An arginine on a helix, flanked in the site by aspartates and tyrosines, is the landmark of this target, a DUF7739 domain-containing protein from Streptomyces. The binder is an antibody Fv. All structures and binding effects here come from computation, not measurement.

Target sequence: MSSWSISHGTSEGGRLHCAYGSTAVLARHLAHVLSAADWRSIKWVFDRPRGAPFAVADTAASRIADVLYRACGHELMPEVWAVMAYDLAVTADRAAGSREPWTWT

Starting design: VH: EVKLVESGGGLVKPGGSLKLSCTASGISIIYKQMSWVRQIPEKRLEWVASINVIGRPYYPDSVKGRFTISRDNVRNILYLQMSSLRSEDTALYYCARGIGFGYWGQGTLVTVSS VL: DIVMTQAAFSNPVTLGTSASISCRSTKSIDESNIYSDFYWYLQKPGQSPQLLIYQISKRVSGVPDRFSSSGSGTDFTLRISRVEAEDVGVYYCAQEYGYTTTFGGGTKLEIK

Binder residues carry the label VH or VL, and unlabelled residues are the target's. Numbering runs sequentially along each chain.

That arginine is R70, and in the starting model VH I99 and VL Y35 lie against it. VH Y31, VH V53 and VH I54 cover a patch formed by Y69, C72, V83 and Y86, while VH K32, VH R97 and VL Y54 meet the loop from H74 to M77. Each candidate is built from and compared with the reference, the best design so far.

## Candidate 1

Q: What do VH G100P and VL S36Y do to the starting design?

A: Computed binding goes down. In the reference, VH G100 in CDR-H3 has no lasting target contact, and VL S36 in CDR-L1 only grazes S35. The candidate cannot be placed reliably on the target, so contacts offer no explanation.

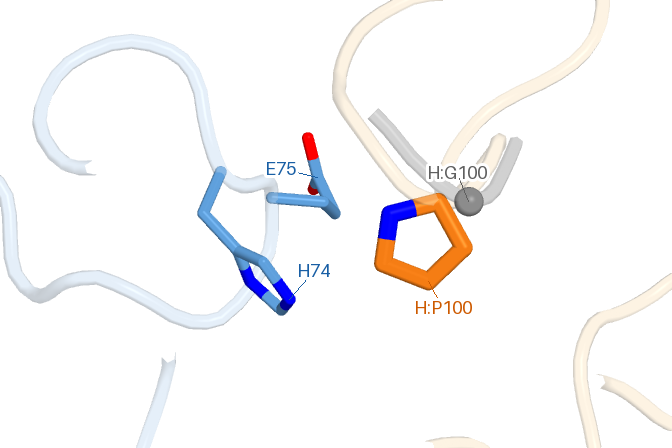
VH G100P is shown with target H74 and E75, the old side chain in gray, the new in orange and target residues in blue. The close-ups each come from a single predicted structure, whose polar contacts are dashed; only those that persist from model to model count as bonds in the text.

## Candidate 2

Q: How do VH Y31M, VH Y103N, VL Y35L and VL K58Q fare together?

A: The candidate is expected to be a much weaker binder. It gives up the ring of VH Y31 on V83 and Y86, that of VL Y35 on S35, D38 and R70, and the lysine that hydrogen-bonds to the H32 backbone. VH Y103 only brushes E75. Lost aromatic surface is a plausible cause, but the new pose is uncertain.

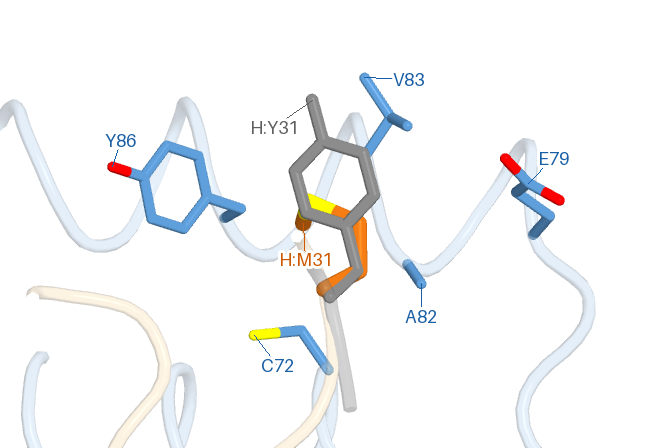
VH Y31M is shown with target C72, E79, A82, V83 and Y86.

## Candidate 3

Q: What follows from VH Y31H, VH I54A, VH I99K and VL Y35M?

A: The modelled interaction gets far weaker, with no dependable pose. In the reference, VH I54 rests on Y69, and VH I99 on R70, G73 and H74. Alanine offers less surface, lysine would bring positive charge near R70, and both tyrosines are replaced, so several causes are possible.

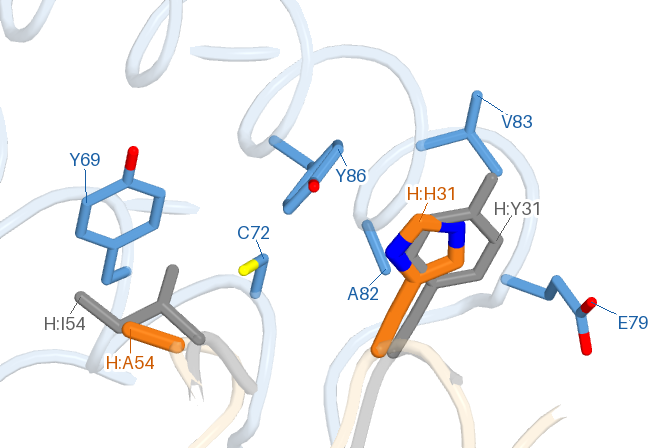
VH Y31H and VH I54A are overlaid on the reference pose, with target Y69, C72, E79, A82, V83 and Y86.

## Candidate 4

Q: What about VH I27K, VH R56N, VH G102P and VL Y35Q?

A: They are predicted to be strongly deleterious. The original VH residues only skim E79, D66 and E75, respectively, whereas VL Y35 packs against the target. Glutamine may replace that ring poorly, or proline may distort CDR-H3; no trustworthy pose is available to decide.

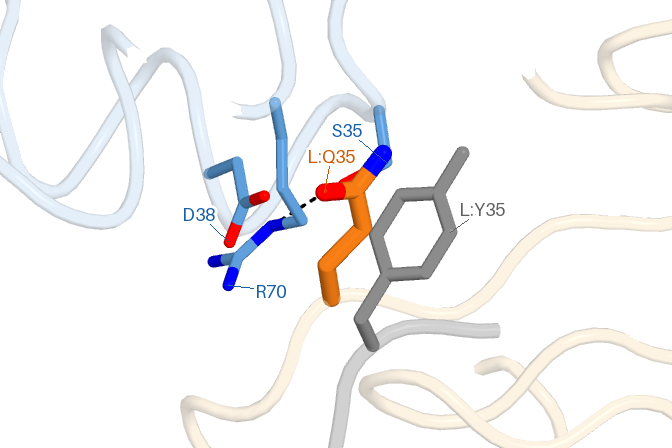
VL Y35Q is shown with target S35, D38 and R70.

## Candidate 5

Q: What happens with two phenylalanines, VH V53F and VL Y35F?

A: Computed binding falls sharply, and the placement is unresolved. VH V53 in CDR-H2 nestles among Y69, C72 and Y86, where a ring may not fit. VL Y35F keeps its ring and sheds only a hydroxyl, though this pair cannot separate the two effects.

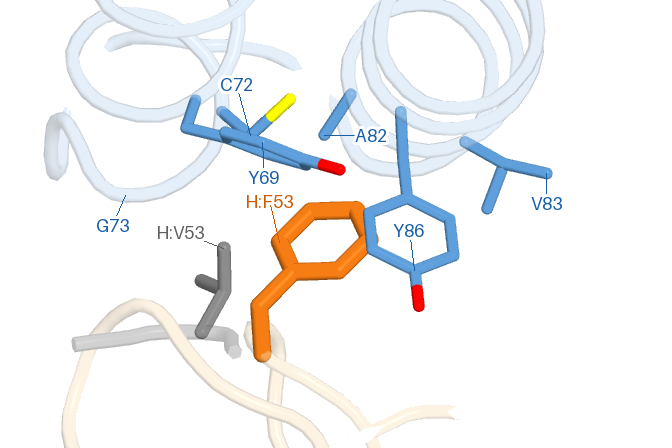
VH V53F is shown with target Y69, C72, G73, A82, V83 and Y86.

## Candidate 6

Q: What if VH G100P and VL S36Y are joined by VL F38L and VL Y54F?

A: The set is predicted to improve binding and becomes the reference. VH P100 now rests on H74. The framework residue VL F54 trades a hydrogen bond to H32 for packing against it, while staying on H74 and L76. VL Y36 still grazes S35, and VL L38 has no steady target contact. Elsewhere, VH I99 stops packing against H74, but hydrogen bonds appear from VH K32 to the C72 backbone and between the VL G98 backbone and R70.

Comparison with candidate 1 shows that the added pair makes the difference in this setting, perhaps by reseating the antibody on the target loop.

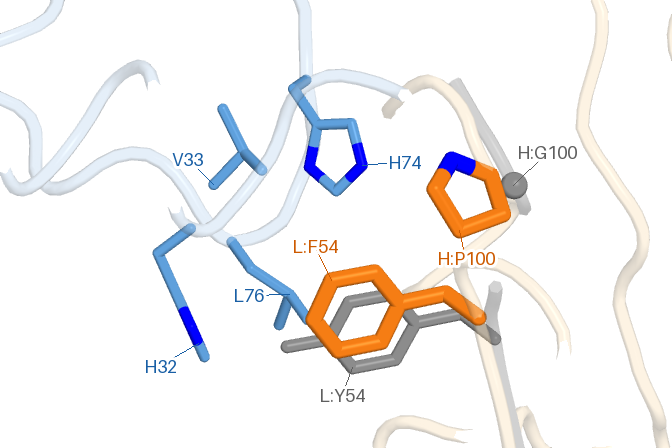
VL Y54F and VH G100P are shown with target H32, V33, H74 and L76.

## Candidate 7

Q: How does the new reference respond to VH Y31L and VL Y36F?

A: The modelled interaction gets weaker. Leucine still reaches C72, V83 and Y86, and VL F36 remains marginal at S35. However, VH V53 leaves Y86, VL Y35 leaves V67, and VH I99 loses its backbone hydrogen bond with G73. The larger tyrosine in CDR-H1 may help position the rest of the interface.

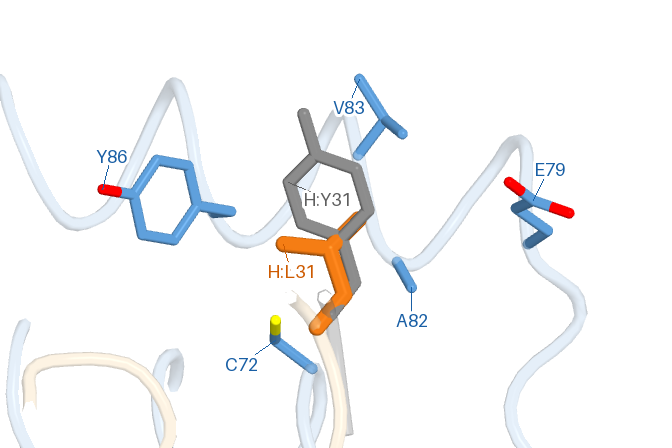
VH Y31L is shown with target C72, E79, A82, V83 and Y86.

## Candidate 8

Q: What is the effect of VH Q33K with VH G102F?

A: They are predicted to impair binding severely. Phenylalanine adds packing on E75 and L76, and VL Y99 gains a hydrogen bond to D66. Yet VH K33 lacks the glutamine's backbone hydrogen bond with G73, and neighbouring VH K32 loses its own to C72. The additions apparently do not repay a loosened hold on the target backbone.

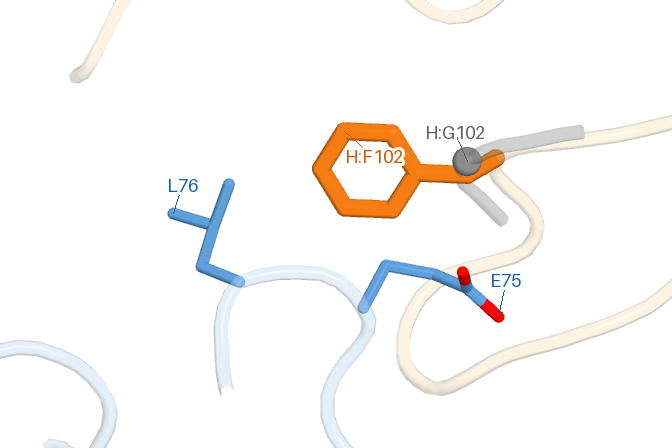
VH G102F is shown with target E75 and L76.

## Candidate 9

Q: What do VL I34L and VL Y35F do in CDR-L1?

A: Computed binding goes up, and both mutations are kept. Leucine settles against D38, which isoleucine hardly reaches. Phenylalanine retains the backbone hydrogen bond to D38 and the packing on D66, V67 and R70, and now leans on D38 too. This closer fit may outweigh the lost bond between VL G98 and R70. The hydroxyl looks dispensable, which casts suspicion on VH V53F in candidate 5.

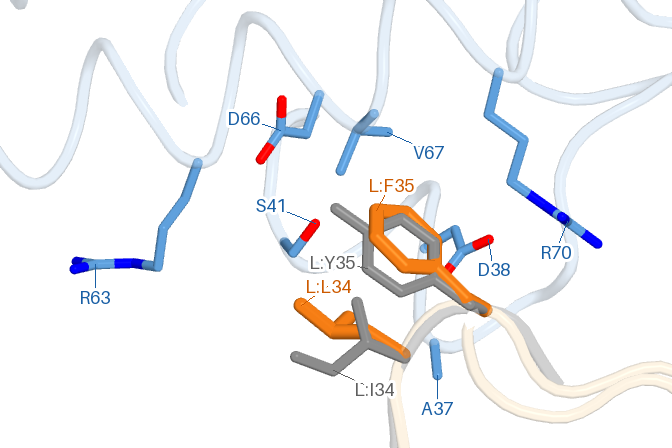
VL Y35F and VL I34L are shown with target A37, D38, S41, R63, D66, V67 and R70.

## Candidate 10

Q: How do VH R56Y and VL D37W compare with the reference?

A: A much weaker binder is expected. VH R56 by now forms a salt bridge with D66, which tyrosine cannot reproduce, and tryptophan replaces a small acid at the fringe of R70. Lost charge pairing is a reasonable inference, although no reliable pose confirms it.

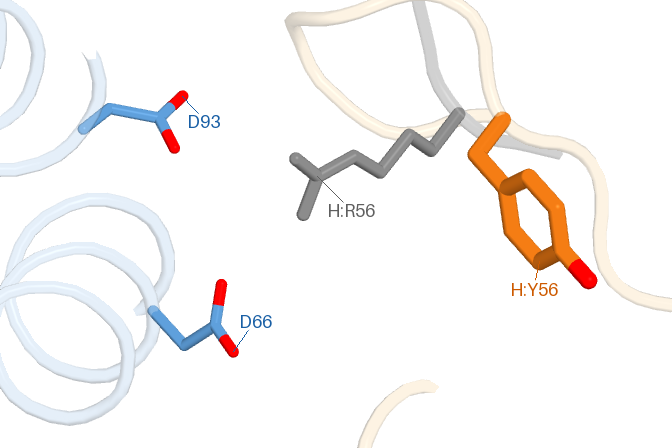
VH R56Y is overlaid on the reference pose, with target D66 and D93.

## Candidate 11

Q: What comes of VH Q33L, VL E31I, VL N33S and VL Y36F?

A: Computed binding drops steeply. All four positions make only glancing contact before and after, the VH one with G73 and the others around S35 to D38. The harm may be indirect: VH Y31 and VH K32 lose their hold on C72, and VH I99 leaves R70, although VL G98 regains its bond there.

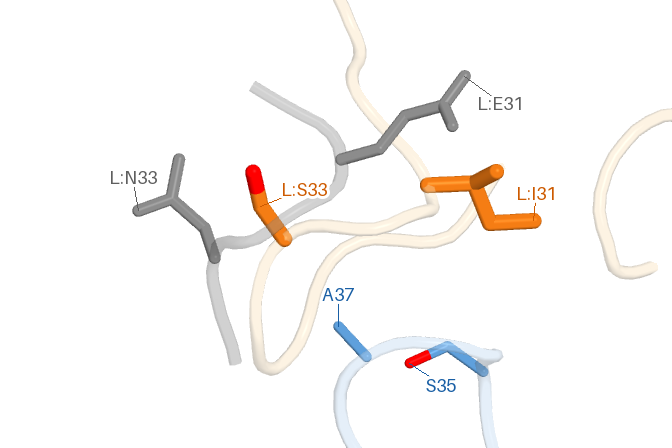
VL E31I and VL N33S are shown with target S35 and A37.

## Candidate 12

Q: What about VH S28N with VL E31D?

A: The pair is predicted to be beneficial and is carried forward. VH N28 comes just within reach of E79, where serine has no steady contact, and the shortened VL acid still brushes A37. VL L34 gains packing on A37, but VH I99 loses it on G73, VL F35 on D38 and VL V60 on L76. These contacts do not clearly explain the gain.

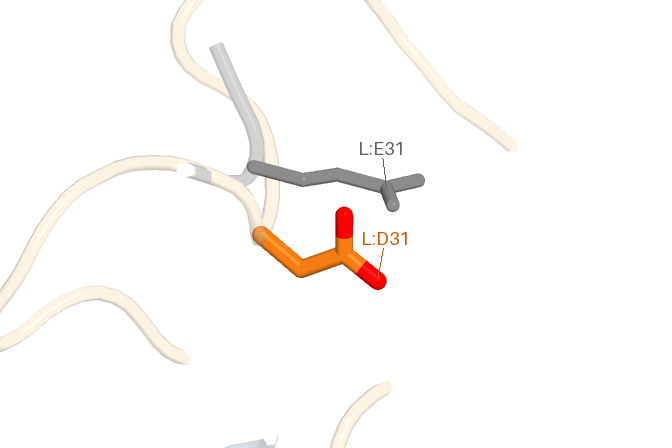
VL E31D is shown, with no target residue near enough to draw.

## Candidate 13

Q: What happens with VH G102S and VL S32L?

A: The modelled interaction becomes much weaker. VH S102 presses on E75, which glycine only skims, while VL L32 loses the serine's light touch on A37. Nearby, VL L34 leaves A37, and VL F35 loses its D38 hydrogen bond and D66 packing. A shift of CDR-L1 may be responsible.

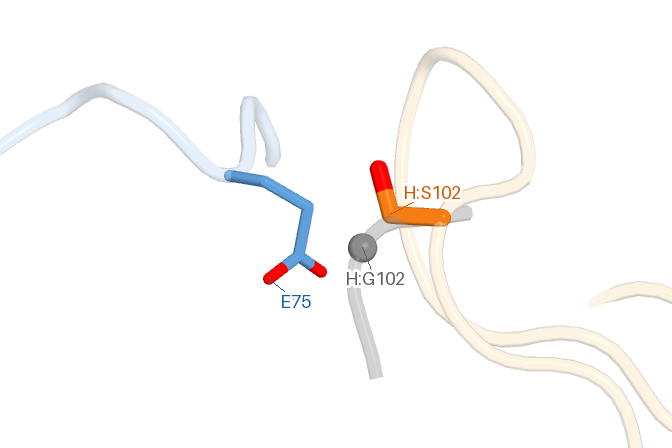
VH G102S is shown with target E75.

## Candidate 14

Q: How does VH V53P fare alongside the reversion VL D31E?

A: Together they are predicted to impair binding greatly. Proline keeps C72 and Y86 but misses Y69, and VH Y31 slips off C72. Either VL acid merely grazes A37. The visible losses suggest that valine's shape suits this patch, though the reversion may contribute.

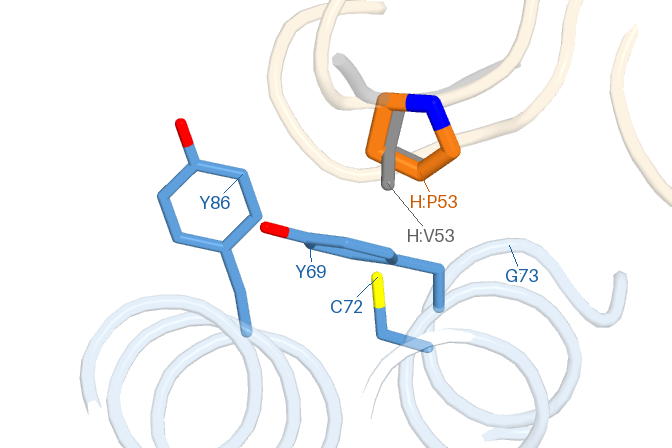
VH V53P is shown with target Y69, C72, G73 and Y86.

## Candidate 15

Q: What do two tyrosines, VL L34Y and VL F54Y, bring?

A: Computed binding declines. VL Y54 recovers its hydrogen bond to H32 and stays on H74 and L76. VL Y34, however, exchanges packing on A37 for faint contact with D38 and R63, and VL F35 loses its backbone bond to D38. The bulkier residue may displace CDR-L1, despite a new bond from the VL N33 backbone to R63.

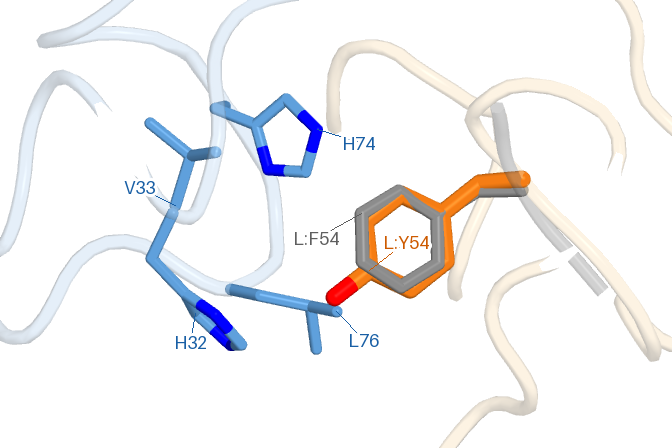
VL F54Y is shown with target H32, V33, H74 and L76.

## Candidate 16

Q: What results from VH R97Q, VH I99V, VL D37G and VL F54I?

A: This is expected to be a far weaker binder, and its pose is unsettled. Glutamine cannot keep the salt bridge of VH R97 with E75, valine shortens the side chain on R70, glycine removes an acid near R70, and isoleucine replaces the ring on H74 and L76. Any of these could matter.

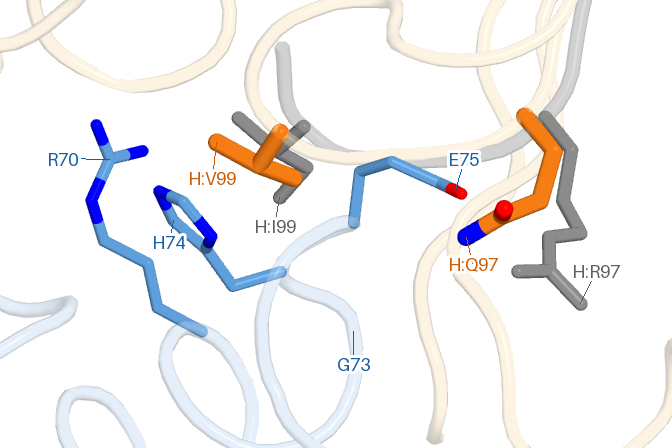
VH I99V and VH R97Q are overlaid on the reference pose, with target R70, G73, H74 and E75.

## Candidate 17

Q: What is the effect of VH I54Y and VL S32M?

A: They are predicted to be highly deleterious. VH I54 spans Y69 and Y86, whereas tyrosine keeps only Y69. As in candidate 13, enlarging VL S32 coincides with the loss of A37 contacts and of the bond from VL F35 to D38. The repetition suggests that CDR-L1 needs a small residue here.

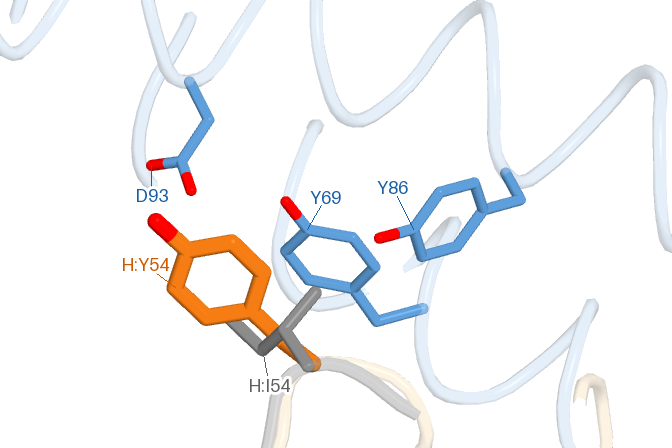
VH I54Y is shown with target Y69, Y86 and D93.

## Candidate 18

Q: What do VH I99P and VH G102Y do in CDR-H3?

A: Computed binding goes down a long way, and no convincing pose emerges. VH I99 lies on R70, and its backbone hydrogen-bonds with G73, H74 and E75. Proline lacks an amide hydrogen and probably disrupts that arrangement, while tyrosine may crowd the glycine's place beside E75.

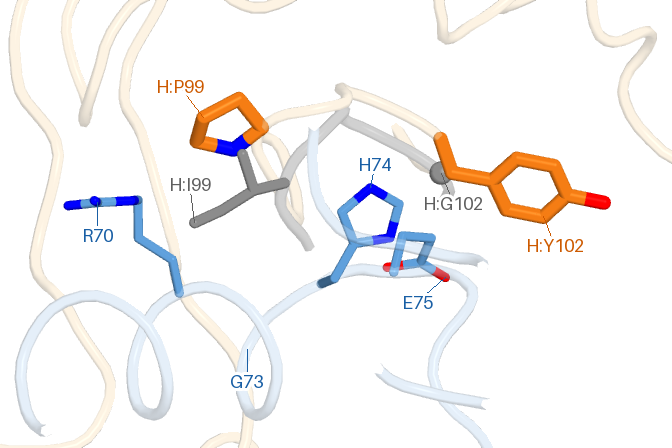
VH I99P and VH G102Y are shown with target R70, G73, H74 and E75.

## What the target wants

Candidate 12 is the best design overall and is expected to be a much stronger binder than the start. It carries VH S28N and VH G100P, with VL E31D, VL I34L, VL Y35F, VL S36Y, VL F38L and VL Y54F.

Final design: VH: EVKLVESGGGLVKPGGSLKLSCTASGINIIYKQMSWVRQIPEKRLEWVASINVIGRPYYPDSVKGRFTISRDNVRNILYLQMSSLRSEDTALYYCARGIPFGYWGQGTLVTVSS VL: DIVMTQAAFSNPVTLGTSASISCRSTKSIDDSNLFYDLYWYLQKPGQSPQLLIFQISKRVSGVPDRFSSSGSGTDFTLRISRVEAEDVGVYYCAQEYGYTTTFGGGTKLEIK

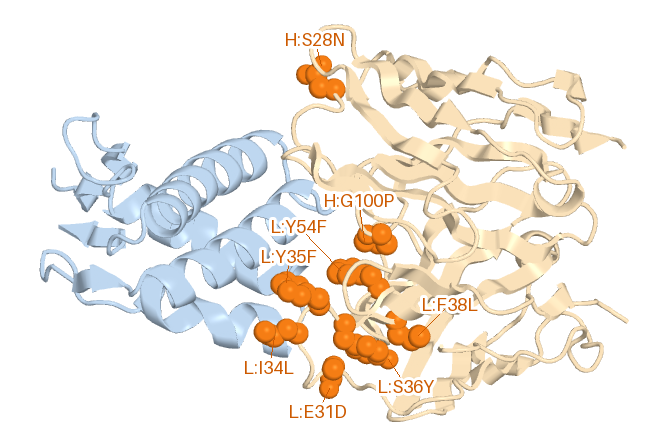
The final complex has the target in pale blue, the binder in pale orange and the side chains that differ from the start as orange spheres.

The predictions favor closely fitted hydrophobic side chains over Y69, C72, V83 and Y86: a large ring at VH Y31 and branched aliphatic residues at VH V53 and VH I54. Around R70 they favor VH I99 and the aromatic VL F35, with VL L34 on nearby A37. VH P100 and VL F54 supply nonpolar cover for H74, the latter also reaching L76.

The favored design also matches charges, pairing VH R56 with D66, VH R97 with E75 and VL E96 with R70. It hydrogen-bonds to the target backbone between C72 and M77 through VH K32 and the main chain of VH I99, and between H32 and L34 through the polar VL Q55 and VL K58.

The predictions argue against removing the VH salt bridges, putting a ring or proline at VH V53, replacing VH Y31 or VH I99, losing the ring of VL F35, or enlarging VH G102 or VL S32. Since every candidate combines mutations, these preferences remain inferences. Overall, the models favor modest changes that preserve the backbone hydrogen bonds over added bulk at the rim.